The target is YehR, a putative lipoprotein from Bacillota, and the sequence used here may cover only one domain of it.

Target sequence: MKKFKGAIGLLALTLFLAACGGEEASTRTFEMENNGIVTTMVYTTEGDKVTKQSTENLIQYDLAGIESKDQARELFDPLIGEFQGIEGITHQMEYEEDQAVETMEIDYETVDFDEIENLPGMSFSDDPKDNGVSMEKSLEILESQGFKEVE

The site combines helices, strands and loops. On the target, helices supply A64, L75, F76, P78, L79 and F83, strands supply I37, M41, I59, M104 and I106, and a loop runs from P120 through S125. Polar and charged groups such as N35, E82 and E102 lie among these mostly nonpolar residues. The binder is a 67-residue helical miniprotein that meets the site mainly with its second and third helices.

Starting binder: MISEESEKLIEAILDKYEEKFNISKNRDYIKKIAEKVIEKNPDVSKKQLETVIMLLRLSYFIVFSKN

The predicted pose of the binder on its target:
Amino acid sequence: MKKFKGAIGLLALTLFLAACGGEEASTRTFEMENNGIVTTMVYTTEGDKVTKQSTENLIQYDLAGIESKDQARELFDPLIGEFQGIEGITHQMEYEEDQAVETMEIDYETVDFDEIENLPGMSFSDDPKDNGVSMEKSLEILESQGFKEVE
Amino acid sequence: MISEESEKLIEAILDKYEEKFNISKNRDYIKKIAEKVIEKNPDVSKKQLETVIMLLRLSYFIVFSKN
């Protein structure tokens, strides 16, 4: 009779560890205020891997020297065209009576990194296709720019 | 298309933020868009232009992978 060396037990333990080791999506939120712009960034992560990032900018018209919603449209609409029509990126501007709300979201699981690597605001030290997007490295930059994590 | 005075204003604002916010990779893009704003808005104030540049200098996607 041939001895089995715990192969069934290893498979069961491996399945249990994989289930227990599975990382659920979590979010981390960062805020900064500068020049009357309140910026909020939300990172969705699985371990150190960032799977999605969103940014919200609140621009108070009076702090920016902007007199009306119509004037805000003229100033800010040119900023949003570069990101339109890119798969995995949502970019929009909403103009309220007292402030503009700019939002952007990128789904790192959907985007083609070769297509977006030359877009403004992208800063990749290595090919993200090979290494993914790191929360730890994003945190270093966020902190250097004056962002603080919020609950 | 834009005045020499406006070009100097853009460069002064960019120099102000270059060291603090590491905008060197995006400087030409930020300048290009700021020039478009001035062309469409000849009466733009310094304060309004600083707001535009601040929005552009904010990196929506600051990401590094380290090997």
């Amino acid at each position: 009779m041939k001895k089995f060396k715990g192969a069934i037990g290893l498979l069961a333990l491996t399945l249990f560890l994989a289930a227990c080791g599975g990382e659920e999506a979590s979010t981390r939120t960062f805020e900064m205020e500068n020049n009357g712009i309140v910026t909020t960034m939300v990172y969705t992560t699985e371990g150190d891997k960032v799977t999605k990032q969103s940014t919200e900018n609140l621009i108070q018209y009076d702090l920016a020297g902007i007199e009306s919603k119509d004037q805000a449209r003229e100033l800010f609409d040119p900023l949003i065209g570069e990101f339109q029509g890119i798969e995995g990126i949502t970019h929009q501007m909403e103009y309220e009576e007292d402030q503009a709300v700019e939002t952007m979201e990128i789904d790192y699981e959907t985007v083609d990194f070769d297509e977006i690597e030359n877009l403004p605001g992208m800063s990749f030290s290595d090919d993200p296709k090979d290494n993914g997007v790191s929360m730890e490295k994003s945190l270093e930059i966020l902190e250097s720019q004056g962002f603080k994590e919020v609950e | 298309m834009i005045s020499e005075e406006s070009e100097k204003l853009i460069e002064a604002i960019l120099d102000k933020y270059e060291e603090k916010f590491n905008i060197s990779k995006n400087r030409d893009y930020i300048k290009k868009i700021a020039e478009k704003v001035i062309e469409k808005n000849p009466d733009v104030s310094k304060k309004q232009l600083e707001t535009v540049i601040m929005l552009l200098r904010l990196s929506y996607f600051i990401v590094f992978s380290k090997n």

Nothing here was measured: the structures are predicted, and every statement about binding is inferred from them. Each variant is built on and compared with the parent, meaning the best design so far. Mutations always refer to the binder.

Note on T51V: predicted binding goes up. In the third helix, threonine lies against target A64 and F76; valine keeps both and adds target I37. Swapping a hydroxyl for a methyl preserves the branched shape and probably suits these nonpolar neighbours better. Binder F61 also gains contact with target M41, I141 and L142. This variant becomes the parent.

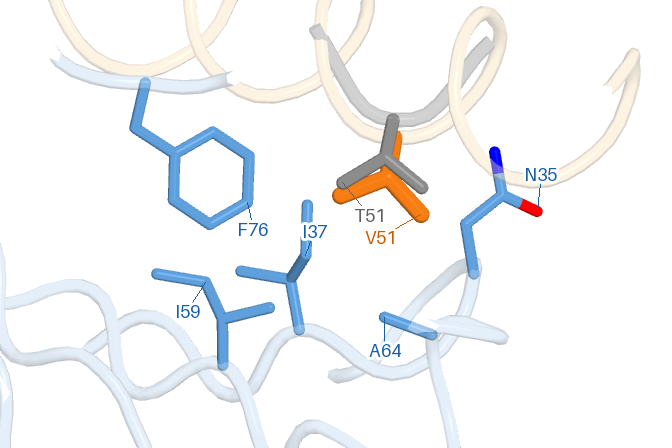
T51V near target N35, I37, I59, A64 and F76, with the old side chain gray, the new one orange and target residues blue. Throughout, dashed lines are the polar contacts of just the one model drawn; the text follows the consensus of the predictions, so the two can differ.

With F21S, the modelled hold of the binder on the target is essentially unchanged. The phenylalanine, in a loop, rests on target Q145, whereas serine finds no consistent partner. A large ring against a polar side chain apparently contributes little here. The parent keeps F21.

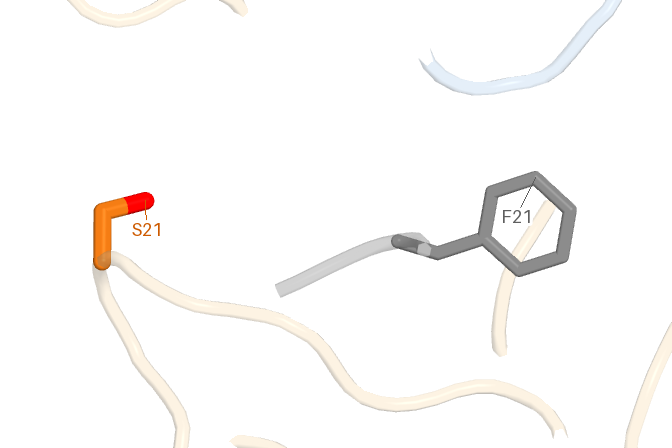
F21S, with the old binder laid onto the new pose and no target residue close enough to draw.

Here's what F64N does to this binder: it keeps predicted affinity about the same. Near the end of the third helix, phenylalanine lies on target S123 and F124, which asparagine only grazes. Binder F61 loses target M41 as well. The ring at 64 seems dispensable, but the parent stays as it is.

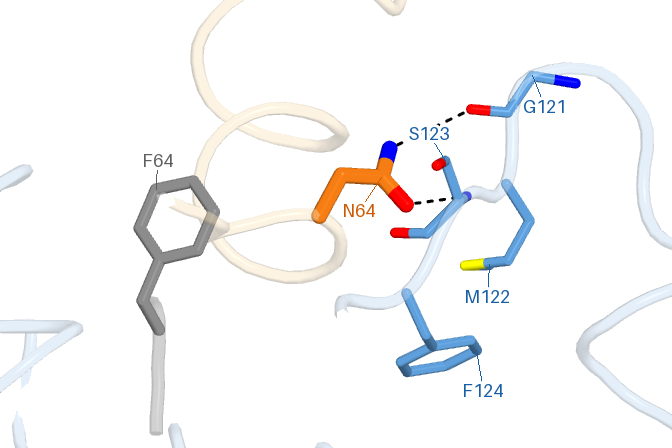
F64N near target G121, M122, S123 and F124, with the old binder laid onto the new pose.

Note on K47R: computed binding stays put. Early in the third helix, lysine hydrogen-bonds to the backbone of target L63 and touches A64. Arginine does both, and also lies against target N35 and hydrogen-bonds to it. Exposed hydrogen bonds compete with water, which may explain the lack of gain. The mutation is not kept.

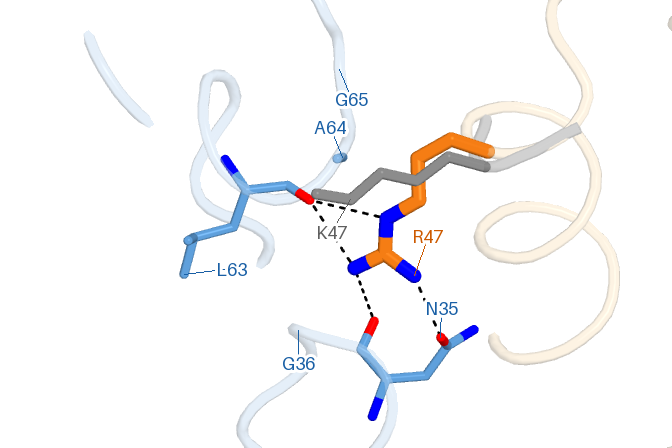
K47R beside target N35, G36, L63, A64 and G65.

With K47Q, the predicted hold is again about level. Glutamine reproduces lysine's bond to the target L63 backbone and its contact with A64, while binder F21 drifts off target Q145. A neutral hydrogen-bond donor appears to serve as well as a charged one. Lysine remains.

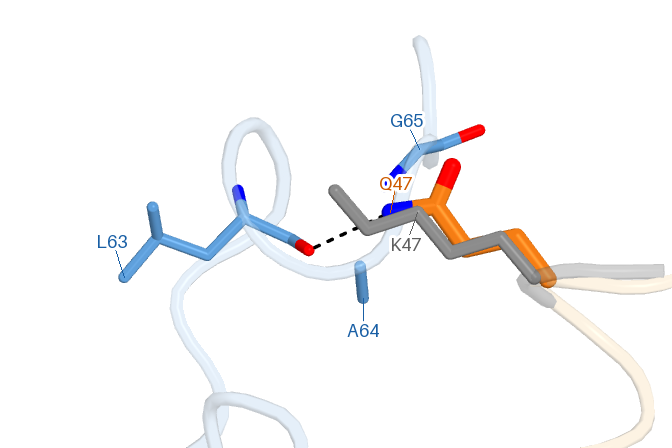
K47Q beside target L63, A64 and G65.

Here's what V52A does: it lowers predicted affinity. Valine in the third helix sits against target F76 and L79, and alanine scarcely reaches either. Removing the methyl groups probably leaves this hydrophobic spot underfilled, so the parent retains valine.

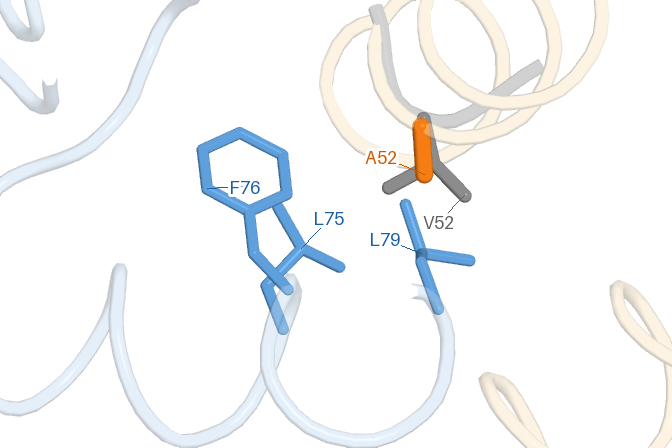
V52A facing target L75, F76 and L79.

Note on L56I: modelled binding goes up. One helical turn further along, leucine and isoleucine both touch target L79, so the contacts do not explain the gain. Branching closer to the backbone might give a better local fit, though that is a guess. L56I joins T51V in the parent.

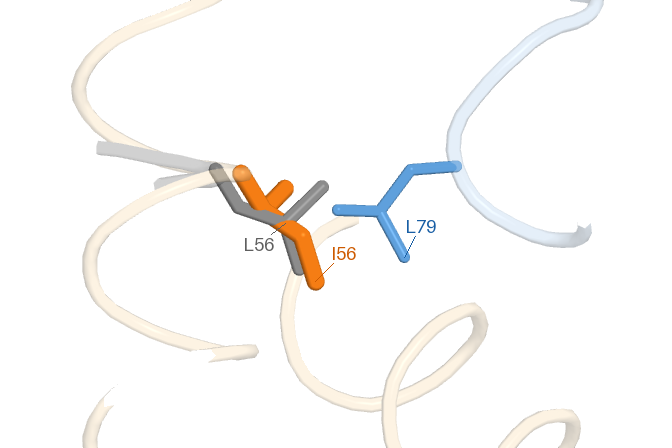
L56I next to target L79.

With I33W, the predicted hold loosens. In the second helix, isoleucine touches target L79, and tryptophan reaches both L79 and P78. Meanwhile binder V37 loses target L75 and P78. The bulky ring seems to gain its contact at the expense of its neighbour, and it is dropped.

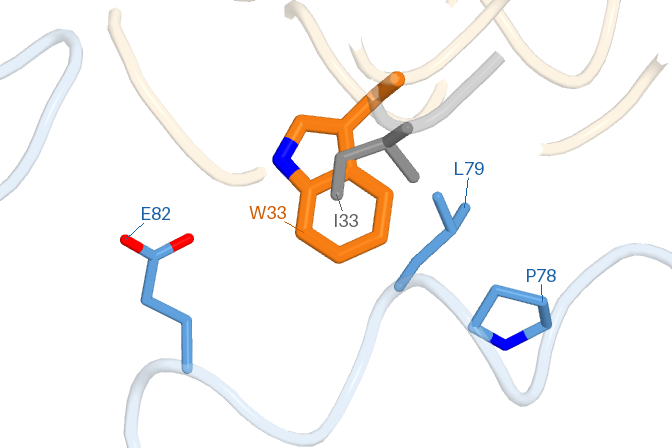
I33W near target P78, L79 and E82.

Here's what K47R does on the updated parent: it keeps computed affinity about the same. Arginine preserves the bond to the target L63 backbone, but loses A64 and this time does not engage N35. Elsewhere, binder Q48 meets target G65 and binder S65 meets target K137. The earlier bonds to N35 thus look incidental, and lysine stays.

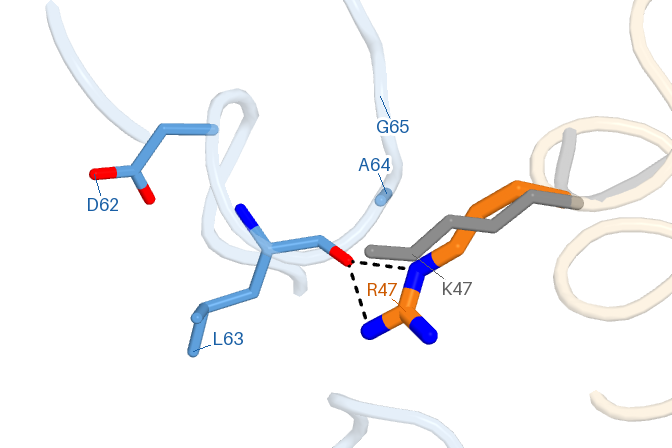
K47R beside target D62, L63, A64 and G65.

Note on K32R: predicted binding stays put. This second-helix lysine has no regular partner, while arginine forms a salt bridge with target E82. Binder F64 also gains target M122, and binder K66 bonds to the target G132 backbone. Surface charge pairs often barely repay the cost of shedding water, which may apply here. The parent is unchanged.

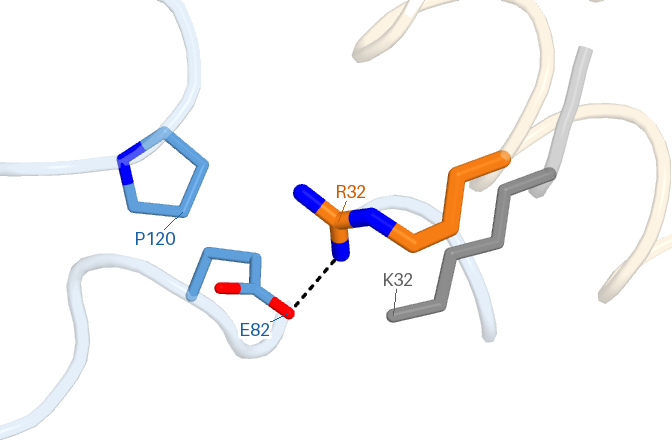
K32R near target E82 and P120.

With F21N, Q48Y and F64M together, the predicted hold loosens sharply. In the parent, F21 and F64 only brush the target, while Q48, early in the third helix, bonds to the target G65 backbone and lies on L75. The variant cannot be placed reliably, so there are no new contacts to read. Other substitutions at 21 and 64 were tolerated, which makes Q48Y a suspect, but it is never tested alone. All three are discarded.

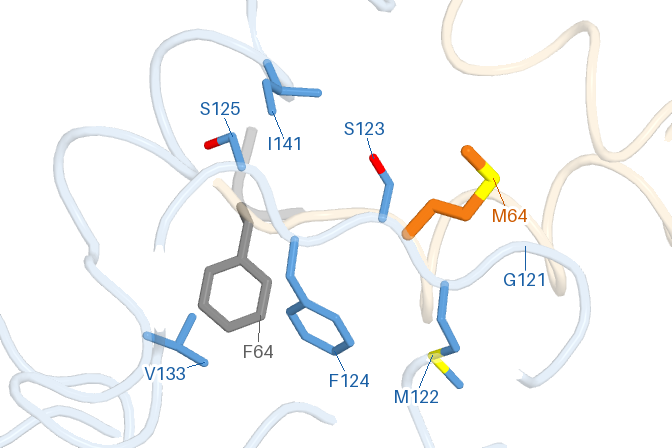
F64M near target G121 to S125, V133 and I141, with the variant laid onto the earlier design's pose.

Here's what V52F does: it greatly lowers predicted affinity. Valine in this parent touches target F76, and phenylalanine adds L79. However, binder V37 loses target L75 and P78, and binder N41 loses L75 too. The ring probably wedges the neighbouring part of the binder away. Taken with V52A, this suggests a space closely sized for valine, which stays.

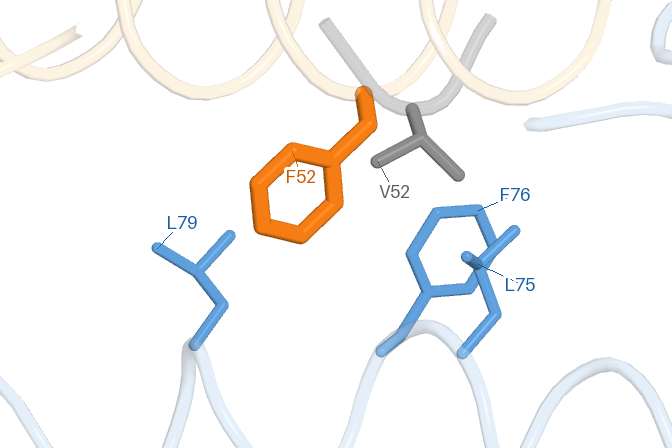
V52F facing target L75, F76 and L79.

Note on S65N: modelled binding holds steady. Just past the third helix, serine skims target S125, whereas asparagine rests on V133. Binder Q48, V63 and F64 pick up target G65, I106 and M122, respectively. The tail seems able to rearrange without much consequence, and S65 is retained.

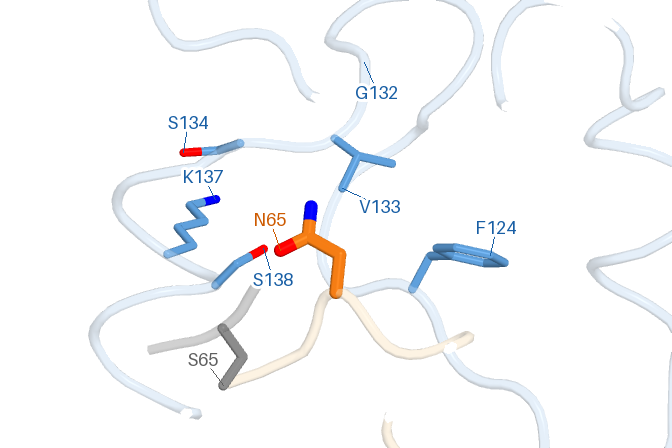
S65N near target F124, G132, V133, S134, K137 and S138, with the old binder laid onto the new pose.

With I33V, the computed hold is about the same. Valine touches target L79 just as isoleucine does. Set beside I33W, this suggests that position 33 tolerates a little trimming better than a lot of added bulk. The parent keeps isoleucine.

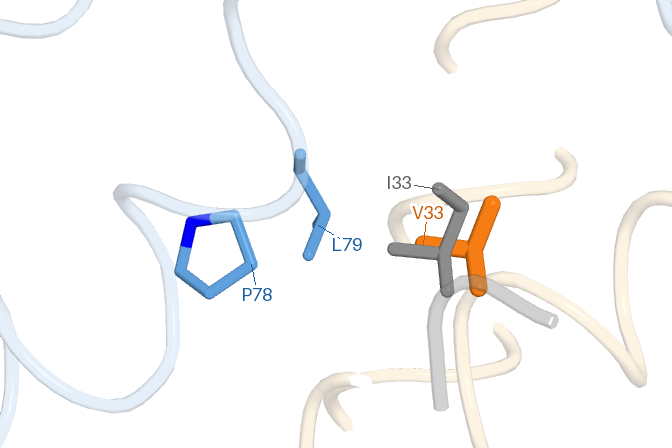
I33V next to target P78 and L79.

Here's what K20E, K47S and F61S do together: they lower predicted affinity. Position 20, in the first helix, goes from slight contact with target N34 and Q145 to nothing consistent. Serine at 47 gives up the target L63 backbone bond and A64. At 61, in the third helix, phenylalanine lies against target M41 and F147, while serine only grazes M41 and Q145. Binder Q48 and M54 gain target Q71 and N34. Lost nonpolar burial and the lost bond are both plausible causes, and this variant cannot separate them. None is carried forward.

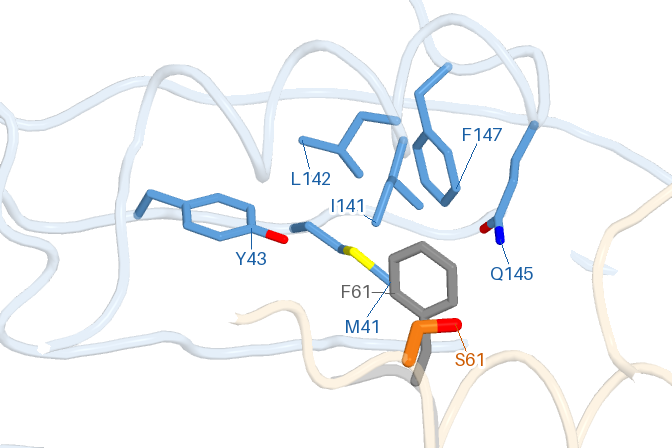
F61S among target M41, Y43, I141, L142, Q145 and F147.

Note on V37F: predicted binding goes down. This second-helix valine touches target L75 and P78, but phenylalanine keeps only L75. Binder I33 loses target L79, and binder N41 loses its contact and backbone bond with target E74, although binder V52 gains L79. The ring appears too large to let this stretch lie close, so valine stays.

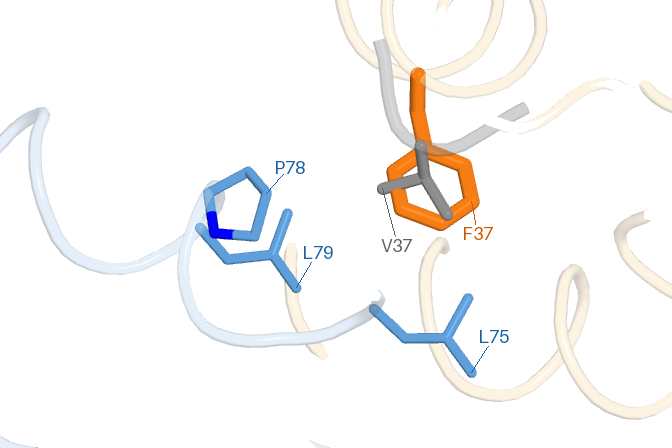
V37F near target L75, P78 and L79.

With L55E, the modelled hold loosens greatly. Leucine, midway along the third helix, nests among target I37, N57, I59, F76 and L79. Glutamate keeps only F76 and L79 and brings its negative charge near target E102. Burying a carboxylate beside a like charge is the likely penalty, and new peripheral contacts from binder K47, Q48 and M54 do not make up for it. Leucine is retained.

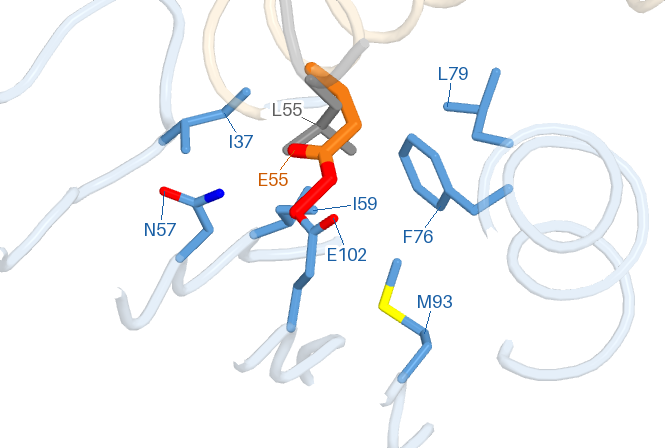
L55E among target I37, N57, I59, F76, L79, M93 and E102.

Here's what Y29V, L58R and I62L do together: they sharply lower predicted affinity. In the second helix, position 29 keeps target P120 but loses E82. In the third, arginine at 58 trades leucine's packing on target I37 for contact with M32 and hydrogen bonds to N34 and the I37 backbone. Position 62 keeps target M122 but loses I106. Binder K36 pairs with target E82, while binder I33 loses L79. The new polar contacts may be poor substitutes for the lost packing, but no single mutation can be blamed. The set is dropped.

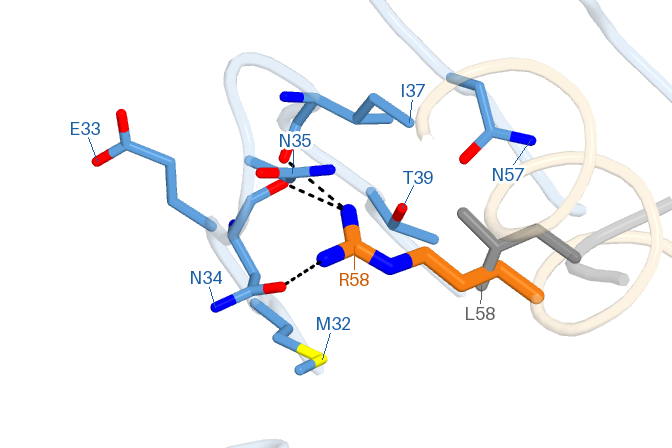
L58R near target M32, E33, N34, N35, I37, T39 and N57.

Note on V63L, F64S and K66N together: predicted binding goes up. Valine at 63, late in the third helix, hardly reaches the target, whereas leucine settles among target F83, I89, M104 and M122. Position 64 makes only glancing contact as either residue. In the tail, lysine at 66 has no stable partner, but asparagine hydrogen-bonds to target Y43 and S138 and rests on I141. Binder S59 exchanges a bond to target E102 for contact with F83, and binder I33 and L58 lose target L79 and I37. Filling a hydrophobic pocket and anchoring the tail could both help, though neither is tested separately. All three mutations are kept.

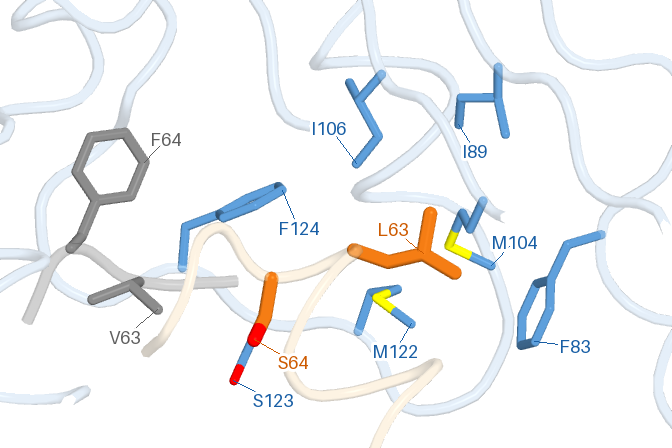
V63L and F64S near target F83, I89, M104, I106, M122, S123 and F124, with the old binder laid onto the new pose.

That variant is the best design overall. It carries T51V, L56I, V63L, F64S and K66N, has a confidently modelled interface, and is predicted to bind far better than the starting binder.

Final binder: MISEESEKLIEAILDKYEEKFNISKNRDYIKKIAEKVIEKNPDVSKKQLEVVIMLIRLSYFILSSNN

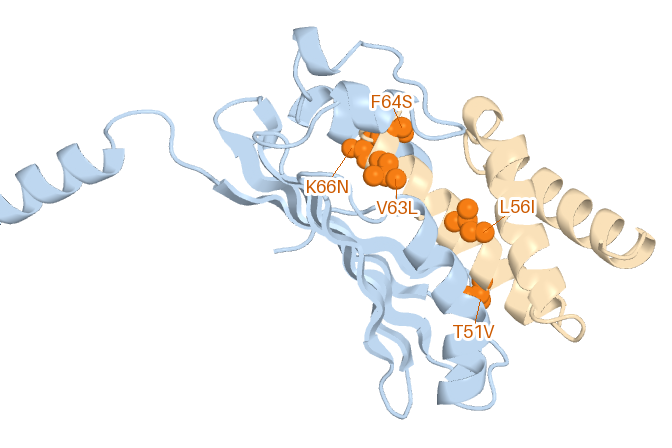
The whole final complex, with the target pale blue, the binder pale orange and side chains that differ from the start as orange spheres.

For this target, the predictions favor a closely fitted, nonpolar face on the binder's third helix. Valines at 51 and 52, leucine at 55 and isoleucine at 56 cover the patch formed by target I37, I59, F76 and L79. Compact aliphatic residues at binder 33 and 37 suit the neighbouring target helix. Further along, the best design uses binder F61, I62 and L63 against target M41, I106, F83 and M104, and binder N66 to bond with target Y43 and S138, although these preferences rest on combined mutations.

At the rim, lysine, arginine and glutamine all serve as hydrogen-bond donors at binder 47, and Q48 is prudent to keep for its bond to the target backbone. Binder 21 and 64 need no aromatic ring, and added surface hydrogen bonds or salt bridges bring no clear predicted gain at 47 or 32. The predictions argue against large rings at binder 33, 37 and 52, against shrinking 52 to alanine, and against a negative charge at 55 beside target E102.